A site that sets aromatic rings among charged side chains poses a double chemical problem: a binder must cover the nonpolar surface while leaving the neighboring charges with water or suitable partners. The mostly helical site considered here belonged to a STAS/SEC14 domain-containing protein from Chondromyces apiculatus DSM 436. All structures and binding outcomes were computed predictions, not assay results.

Target sequence: MREIYRSDYNVIAVDDERRLVRRTRTALPYPSFAEIGDIMEEMMRALGTLDRARHVQLADVRLGPPRNDAAFEQFIAPFTQQLYRGFRRCAILVKTHAGRLQFTRILNHGGYEHVQVHLDEVTAMAWLLSPSIPPRPPR

Starting minibinder sequence: MTKEQEEILAGAVKGFSKIAEKNPDDPEKALEELLKYREELAKKFPDMAKIIGKIFLRFFKFYFLN

A model of the two together, with the target as the first chain:
């Protein structure tokens, strides 16, 4: 895999043969809300070198410290959503059922039907790499 | 940062999101309304005006320019 971004909080690498982007969250807690914005911008710049529509993303966030307070969820939702926008498929790999419910809430607005939340890496990868159904006319 | 400050910033982002959702295809109108809302927040929370401005710019860039 080819690494395109690394910080104390996230690593992004690309498998060019599979058109797979792997984003791995570290165990380091995010800092202040202001600094989270900077972290998100860095990742968006790195992802900007890719044609998202030709790639799938595995977002492995299992090591990320849990943070379930409402202010945090409300603050990060629009920035987090932009990490998944435009990919062919995204699988978010979470450690717990509580994390699954949290990401489901964050993504429960239109335009994210191509995103699934998984507890199991093998199942997530099988879905990400499954054959595409031929395109239908846009609705 | 205090819990109260985090709640203020989370509320700011919620307000920015509402304004953007009202104007999905008109970024100039959305920007005009967002700037007015940012100014209202800065008056209400003067000690946080600088960080509110920073969060506003990040939100606008992510929502309209990406």
């Amino acid at each position: 895999m080819r690494e395109i971004y690394r910080s104390d909080y996230n690593v992004i690498a690309v498998d060019d043969e599979r058109r797979l982007v792997r984003r791995t969250r570290t165990a380091l807690p995010y800092p202040s809300f202001a600094e989270i914005g900077d972290i998100m911008e860095e990742m968006m710049r790195a992802l900007g070198t890719l044609d998202r529509a030709r790639h799938v993303q595995l977002a492995d966030v299992r090591l990320g410290p849990p943070r379930n307070d409402a202010a945090f969820e409300q603050f990060i939702a629009p920035f987090t959503q932009q990490l998944y926008r435009g990919f062919r498929r995204c699988a978010i790999l979470v450690k717990t059922h509580a994390g699954r419910l949290q990401f489901t809430r964050i993504l429960n607005h239109g335009g994210y039907e191509h995103v699934q939340v998984h507890l199991d890496e093998v199942t997530a990868m099988a879905w990400l790499l499954s054959p595409s159904i031929p395109p239908r006319p846009p609705r | 940062m205090t819990k109260e400050q985090e709640e203020i910033l989370a509320g700011a982002v919620k307000g920015f999101s509402k304004i953007a959702e009202k104007n999905p295809d008109d970024p100039e109108k959305a920007l005009e309304e967002l700037l007015k809302y940012r100014e209202e927040l800065a008056k209400k929370f003067p000690d946080m005006a600088k960080i509110i401005g920073k969060i506003f710019l990040r939100f606008f860039k992510f929502y309209f320019l990406n």

The 66-residue binder met the target with its first and third helices, which lay against target Phe33, Phe75, Pro78 and Phe79, with acidic Asp38 and Glu41 alongside. Each mutant was compared with the parent sequence, the best design up to that point.

The first mutant placed alanine at both Gly11 and Val13, and the predicted effect was unfavorable for binding. Gly11 had only grazed target Gln74, whereas Val13 had rested on target Phe75 and Pro78. The mutant could not be placed reliably; lost valine packing was a plausible cause, but neither mutation was tested alone.

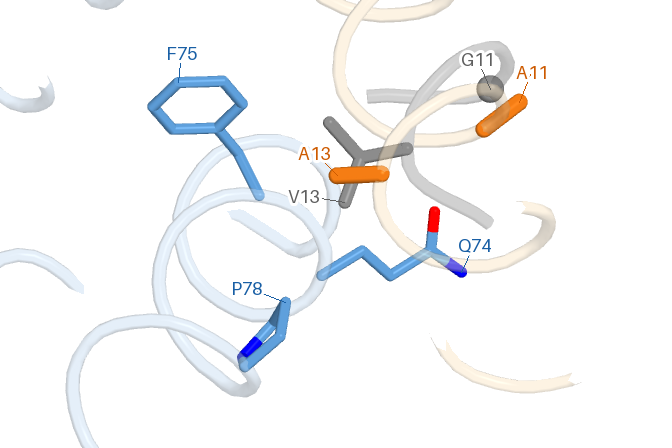
Alanine in place of Gly11 and Val13 near target Gln74, Phe75 and Pro78, with old side chains gray, new ones orange and target residues blue. Each close-up shows one of several predicted models, with close polar atoms joined by dashes; only those that persist from model to model count as bonds in the text.

For arginine in place of Glu6, the computed effect on binding was unfavorable. The glutamate had touched target Phe33 and paired with target Arg67, although target Asp69 lay close. No dependable binding arrangement emerged, perhaps because the reversed charge repelled Arg67.

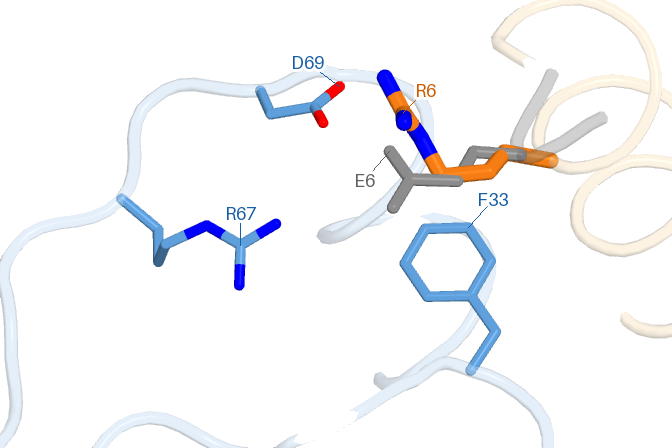
Arginine in place of Glu6, with target Phe33, Arg67 and Asp69.

Leucine in place of Phe59 was predicted to strengthen the interaction greatly. The ring had contacted only target Pro78; leucine reached Phe79 too, and binder Arg58 gained a hydrogen bond to the backbone of target Gly37. Removing the bulky ring may have let the helix seat better. This mutant became the parent sequence.

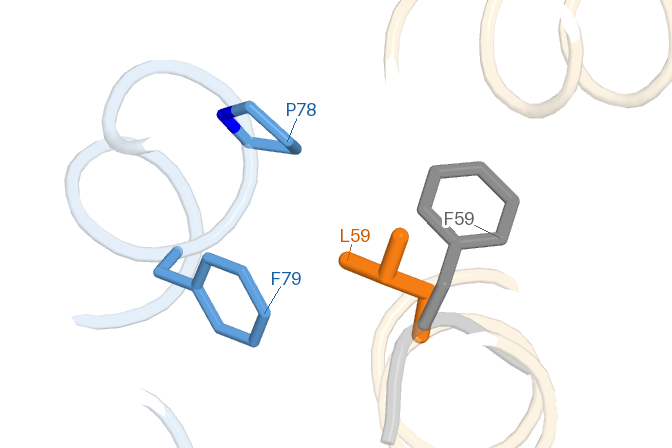
Leucine in place of Phe59, with target Pro78 and Phe79.

With glutamate in place of Lys14, the predicted effect was unfavorable. Both side chains lay against target Gln74, and glutamate added a hydrogen bond to it. Binder Ala10, however, lost its backbone hydrogen bond to Gln74 while gaining contact with target Phe75. This exchange did not clearly explain the decline.

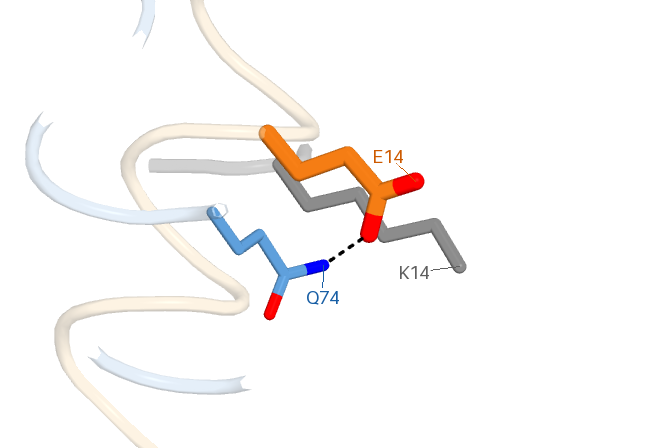
Glutamate in place of Lys14, with target Gln74.

The computed effect of phenylalanine in place of Ile55 was strongly favorable. Isoleucine had reached only target Phe75, whereas the ring spanned Ala34, Gly37, Phe75 and Phe79, probably filling space left by the two small residues while meeting both aromatics. Binder Ala10, Ser17 and Tyr63 also gained packing, although the Glu6 salt bridge, the Ala10 hydrogen bond and the contact of Leu59 with target Pro78 were lost. The mutation was carried forward.

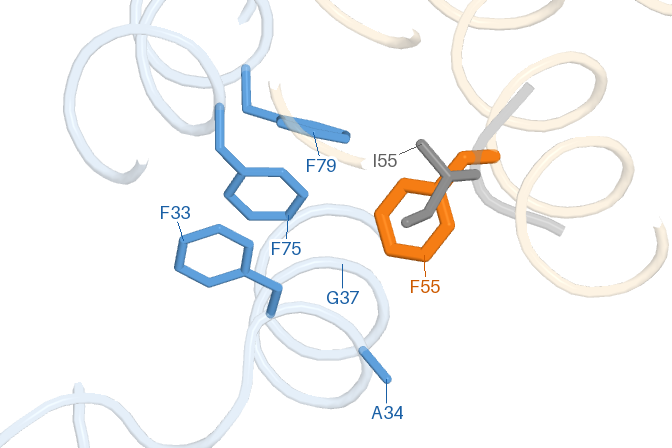
Phenylalanine in place of Ile55, with target Phe33, Ala34, Gly37, Phe75 and Phe79.

Glutamate in place of Tyr63 left the modelled interaction essentially unchanged. Tyrosine had leaned on target Pro78 and Gln82, with a backbone hydrogen bond to Arg85. Glutamate instead hydrogen-bonded to Gln82 and formed a salt bridge with Arg85, apparently an even trade, and was not retained.

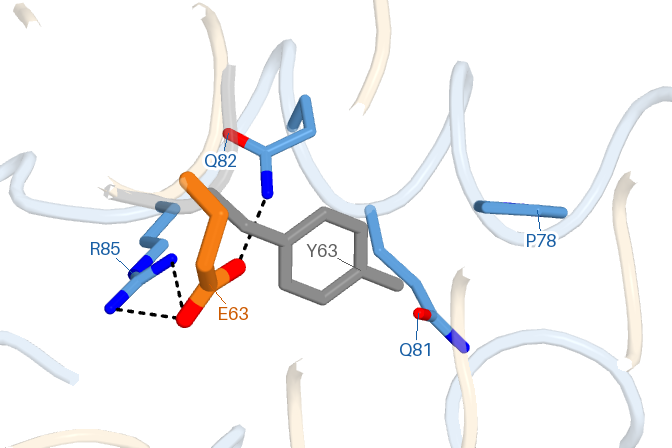
Glutamate in place of Tyr63, with target Pro78, Gln81, Gln82 and Arg85.

Glutamate in place of Ala10 had a strongly unfavorable predicted effect. The alanine methyl group had nestled against target Ala71 and Phe75, and the mutant yielded no reliable complex. A larger, charged group probably suited this close nonpolar contact poorly.

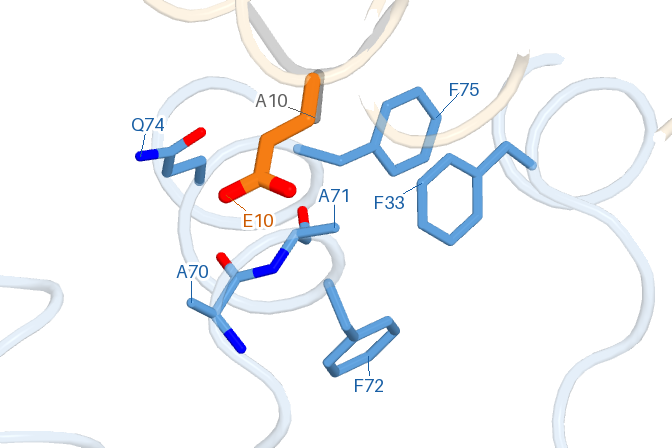
Glutamate in place of Ala10, laid onto the parent's pose, with target residues including Ala71, Gln74 and Phe75.

For leucine in place of Glu21, the computed effect on binding was null. Glutamate had merely brushed target Gln81 and leucine made no lasting contact, suggesting a peripheral position.

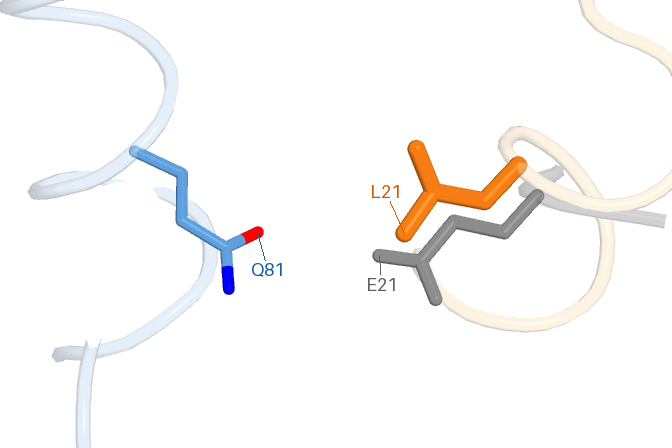
Leucine in place of Glu21, with target Gln81.

Phenylalanine in place of Glu21, together with glutamate in place of Leu59, was predicted to weaken the interaction greatly. The mutant had no trustworthy position on the target. Since Glu21 had hardly made contact and Leu59 had lain on target Phe79, burying a charge at 59 was the likelier cause, though it was not isolated.

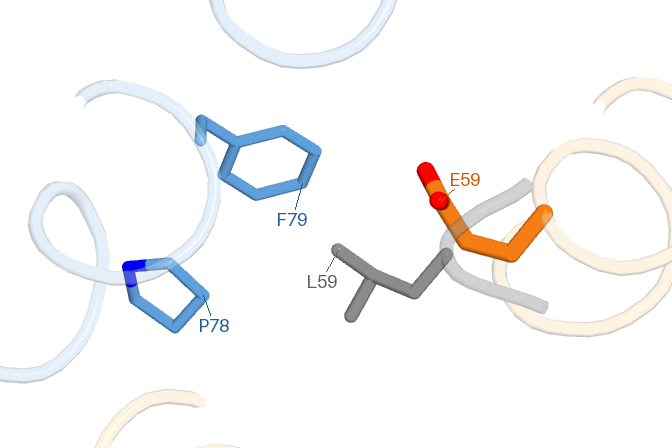
Glutamate in place of Leu59, laid onto the parent's pose, with target Pro78 and Phe79.

With leucine in place of Ala10, the predicted effect was unfavorable. Leucine kept the contacts with target Ala71 and Phe75 and added Gln74, and the binder's N-terminus gained contacts around target Phe33. Further along, binder Val13 and Ser17 lost target Pro78, and Lys14 lost Gln74, as though the extra bulk had tilted the helix.

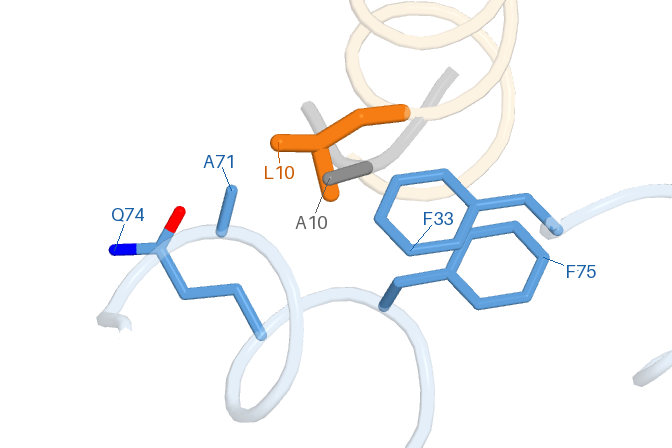
Leucine in place of Ala10, with target Phe33, Ala71, Gln74 and Phe75.

The computed effect of alanine in place of Leu59 was null. Contact with target Phe79 disappeared, as did the backbone hydrogen bond between binder Tyr63 and target Arg85. With Phe55 present, packing from position 59 seemed dispensable, so the earlier gain may have owed more to removing phenylalanine than to adding leucine.

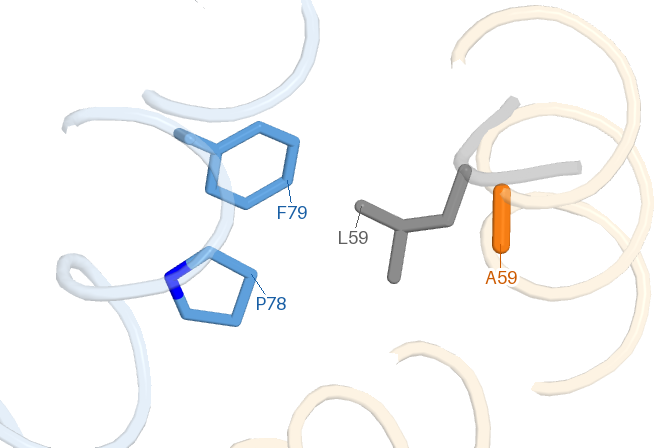
Alanine in place of Leu59, with target Pro78 and Phe79.

Methionine in place of Leu59 left predicted binding about the same. The flexible chain added target Pro78 to the existing Phe79 contact, again suggesting little dependence on packing here.

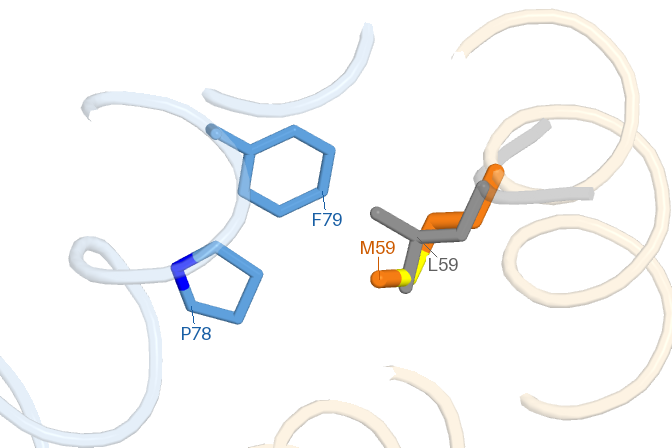
Methionine in place of Leu59, with target Pro78 and Phe79.

Arginine in place of Lys54, combined with isoleucine in place of Leu59, had a neutral predicted effect. Arginine did not preserve the lysine's salt bridge to target Asp38, while isoleucine touched target Pro78 as well as Phe79. Binder Val13 and Phe62 also gained contacts. The mutations could have offset each other or both mattered little, and the parent sequence stood.

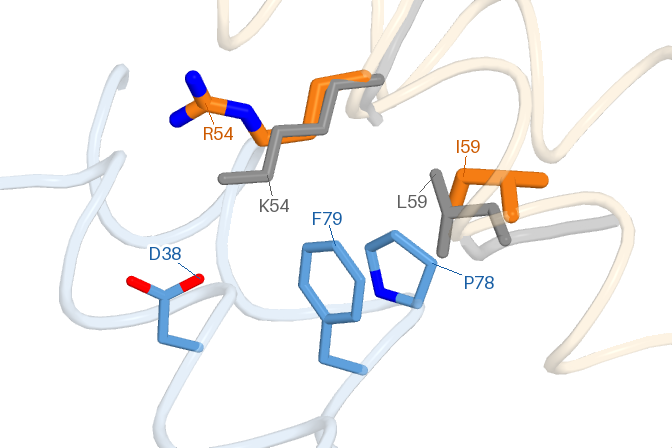
Arginine in place of Lys54 and isoleucine in place of Leu59, with target Asp38, Pro78 and Phe79.

For proline in place of Ala10, the computed effect was strongly unfavorable. Proline retained target Ala71 and Phe75 and added Phe33, while binder Glu6 gained contacts and Tyr63 lost one. These shifts hardly explained so large a decline; proline, lacking an amide hydrogen, more probably disturbed the helix.

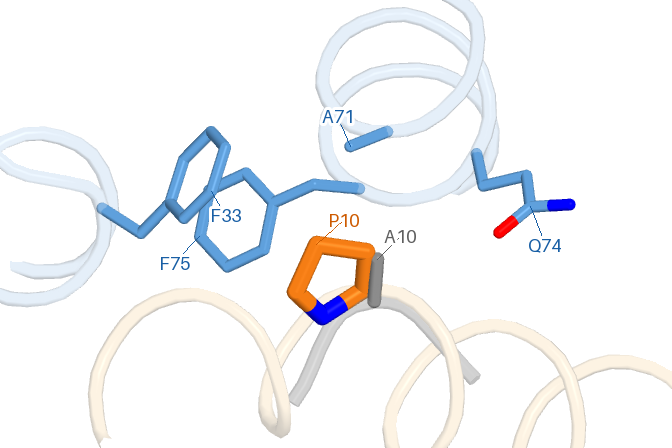
Proline in place of Ala10, with target Phe33, Ala71, Gln74 and Phe75.

Alanine in place of Phe56, together with leucine in place of Phe62, was predicted to strengthen the interaction. Position 56 made no persistent target contact in either form. Leu62 kept target Met44, Phe79 and Gln82 and exchanged Glu41 for Pro78; binder Leu59 regained Pro78, while Tyr63 lost Gln82. Leucine may have fitted this patch better, but an indirect contribution from Ala56 could not be excluded. Both mutations entered the parent sequence.

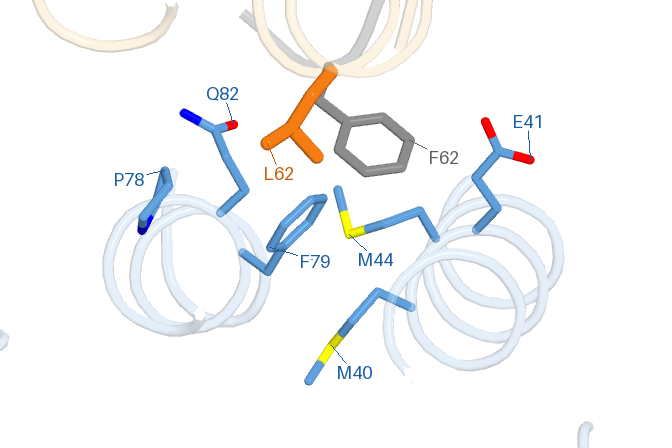
Leucine in place of Phe62, with target residues including Glu41, Met44, Pro78, Phe79 and Gln82.

With asparagine in place of Tyr63, the predicted effect was neutral. Packing against target Pro78 gave way to a glancing contact with Arg85. As with glutamate, the ring appeared replaceable, but the mutation was not kept.

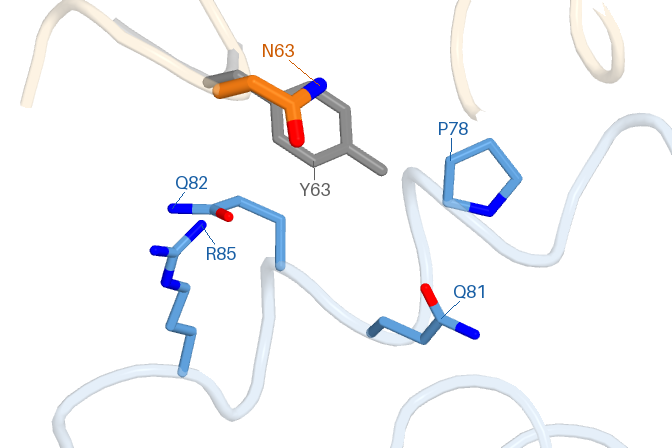
Asparagine in place of Tyr63, with target Pro78, Gln81, Gln82 and Arg85.

The computed effect of tyrosine in place of Arg58 was unfavorable. Arginine had formed salt bridges with target Asp38 and Glu41 while lying against Gly37 and Phe79. Tyrosine hydrogen-bonded to Asp38 but lost both bridges and the Phe79 contact. New salt bridges from binder Glu6 and Lys61 apparently did not make up for a cation serving both acids.

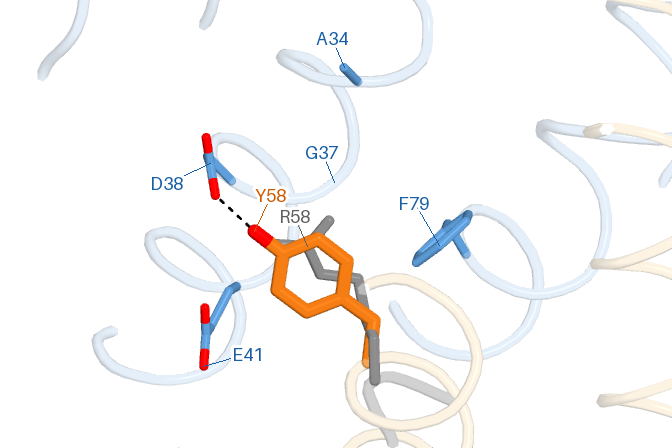
Tyrosine in place of Arg58, with target Gly37, Asp38, Glu41 and Phe79.

The best design overall carried Phe55, Ala56, Leu59 and Leu62. It was predicted to bind far better than the starting design, with a confidently modelled interface.

Final sequence: MTKEQEEILAGAVKGFSKIAEKNPDDPEKALEELLKYREELAKKFPDMAKIIGKFALRLFKLYFLN

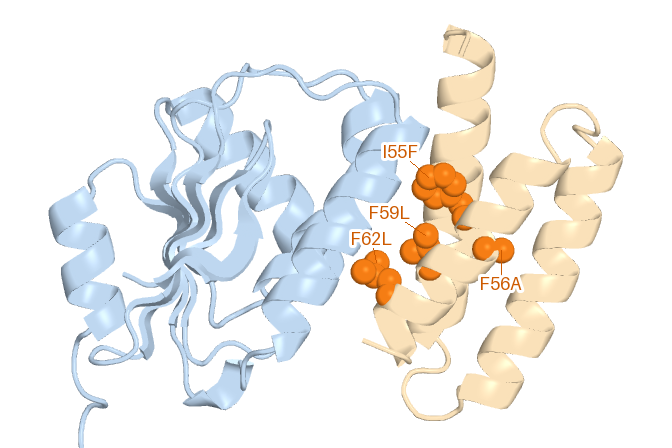
The final complex, with the target pale blue, the binder pale orange and side chains differing from the start as orange spheres.

Taken together, the predictions favored an aromatic ring at binder position 55, reaching target Phe75 and Phe79, and arginine at 58, pairing with target Asp38 and Glu41. Position 59 suited a nonpolar, nonaromatic side chain, and leucine at 62 was favored in combination with alanine at 56. On the first helix, they favored a small alanine at 10 and the retention of Glu6, Lys14 and, tested only as a pair, Gly11 and Val13. Positions 21 and 63 tolerated the single mutations tried. The features to avoid were bulk, charge or proline at 10, charge reversal at 6 or 14, loss of the cation at 58, and phenylalanine or, probably, an acid at 59.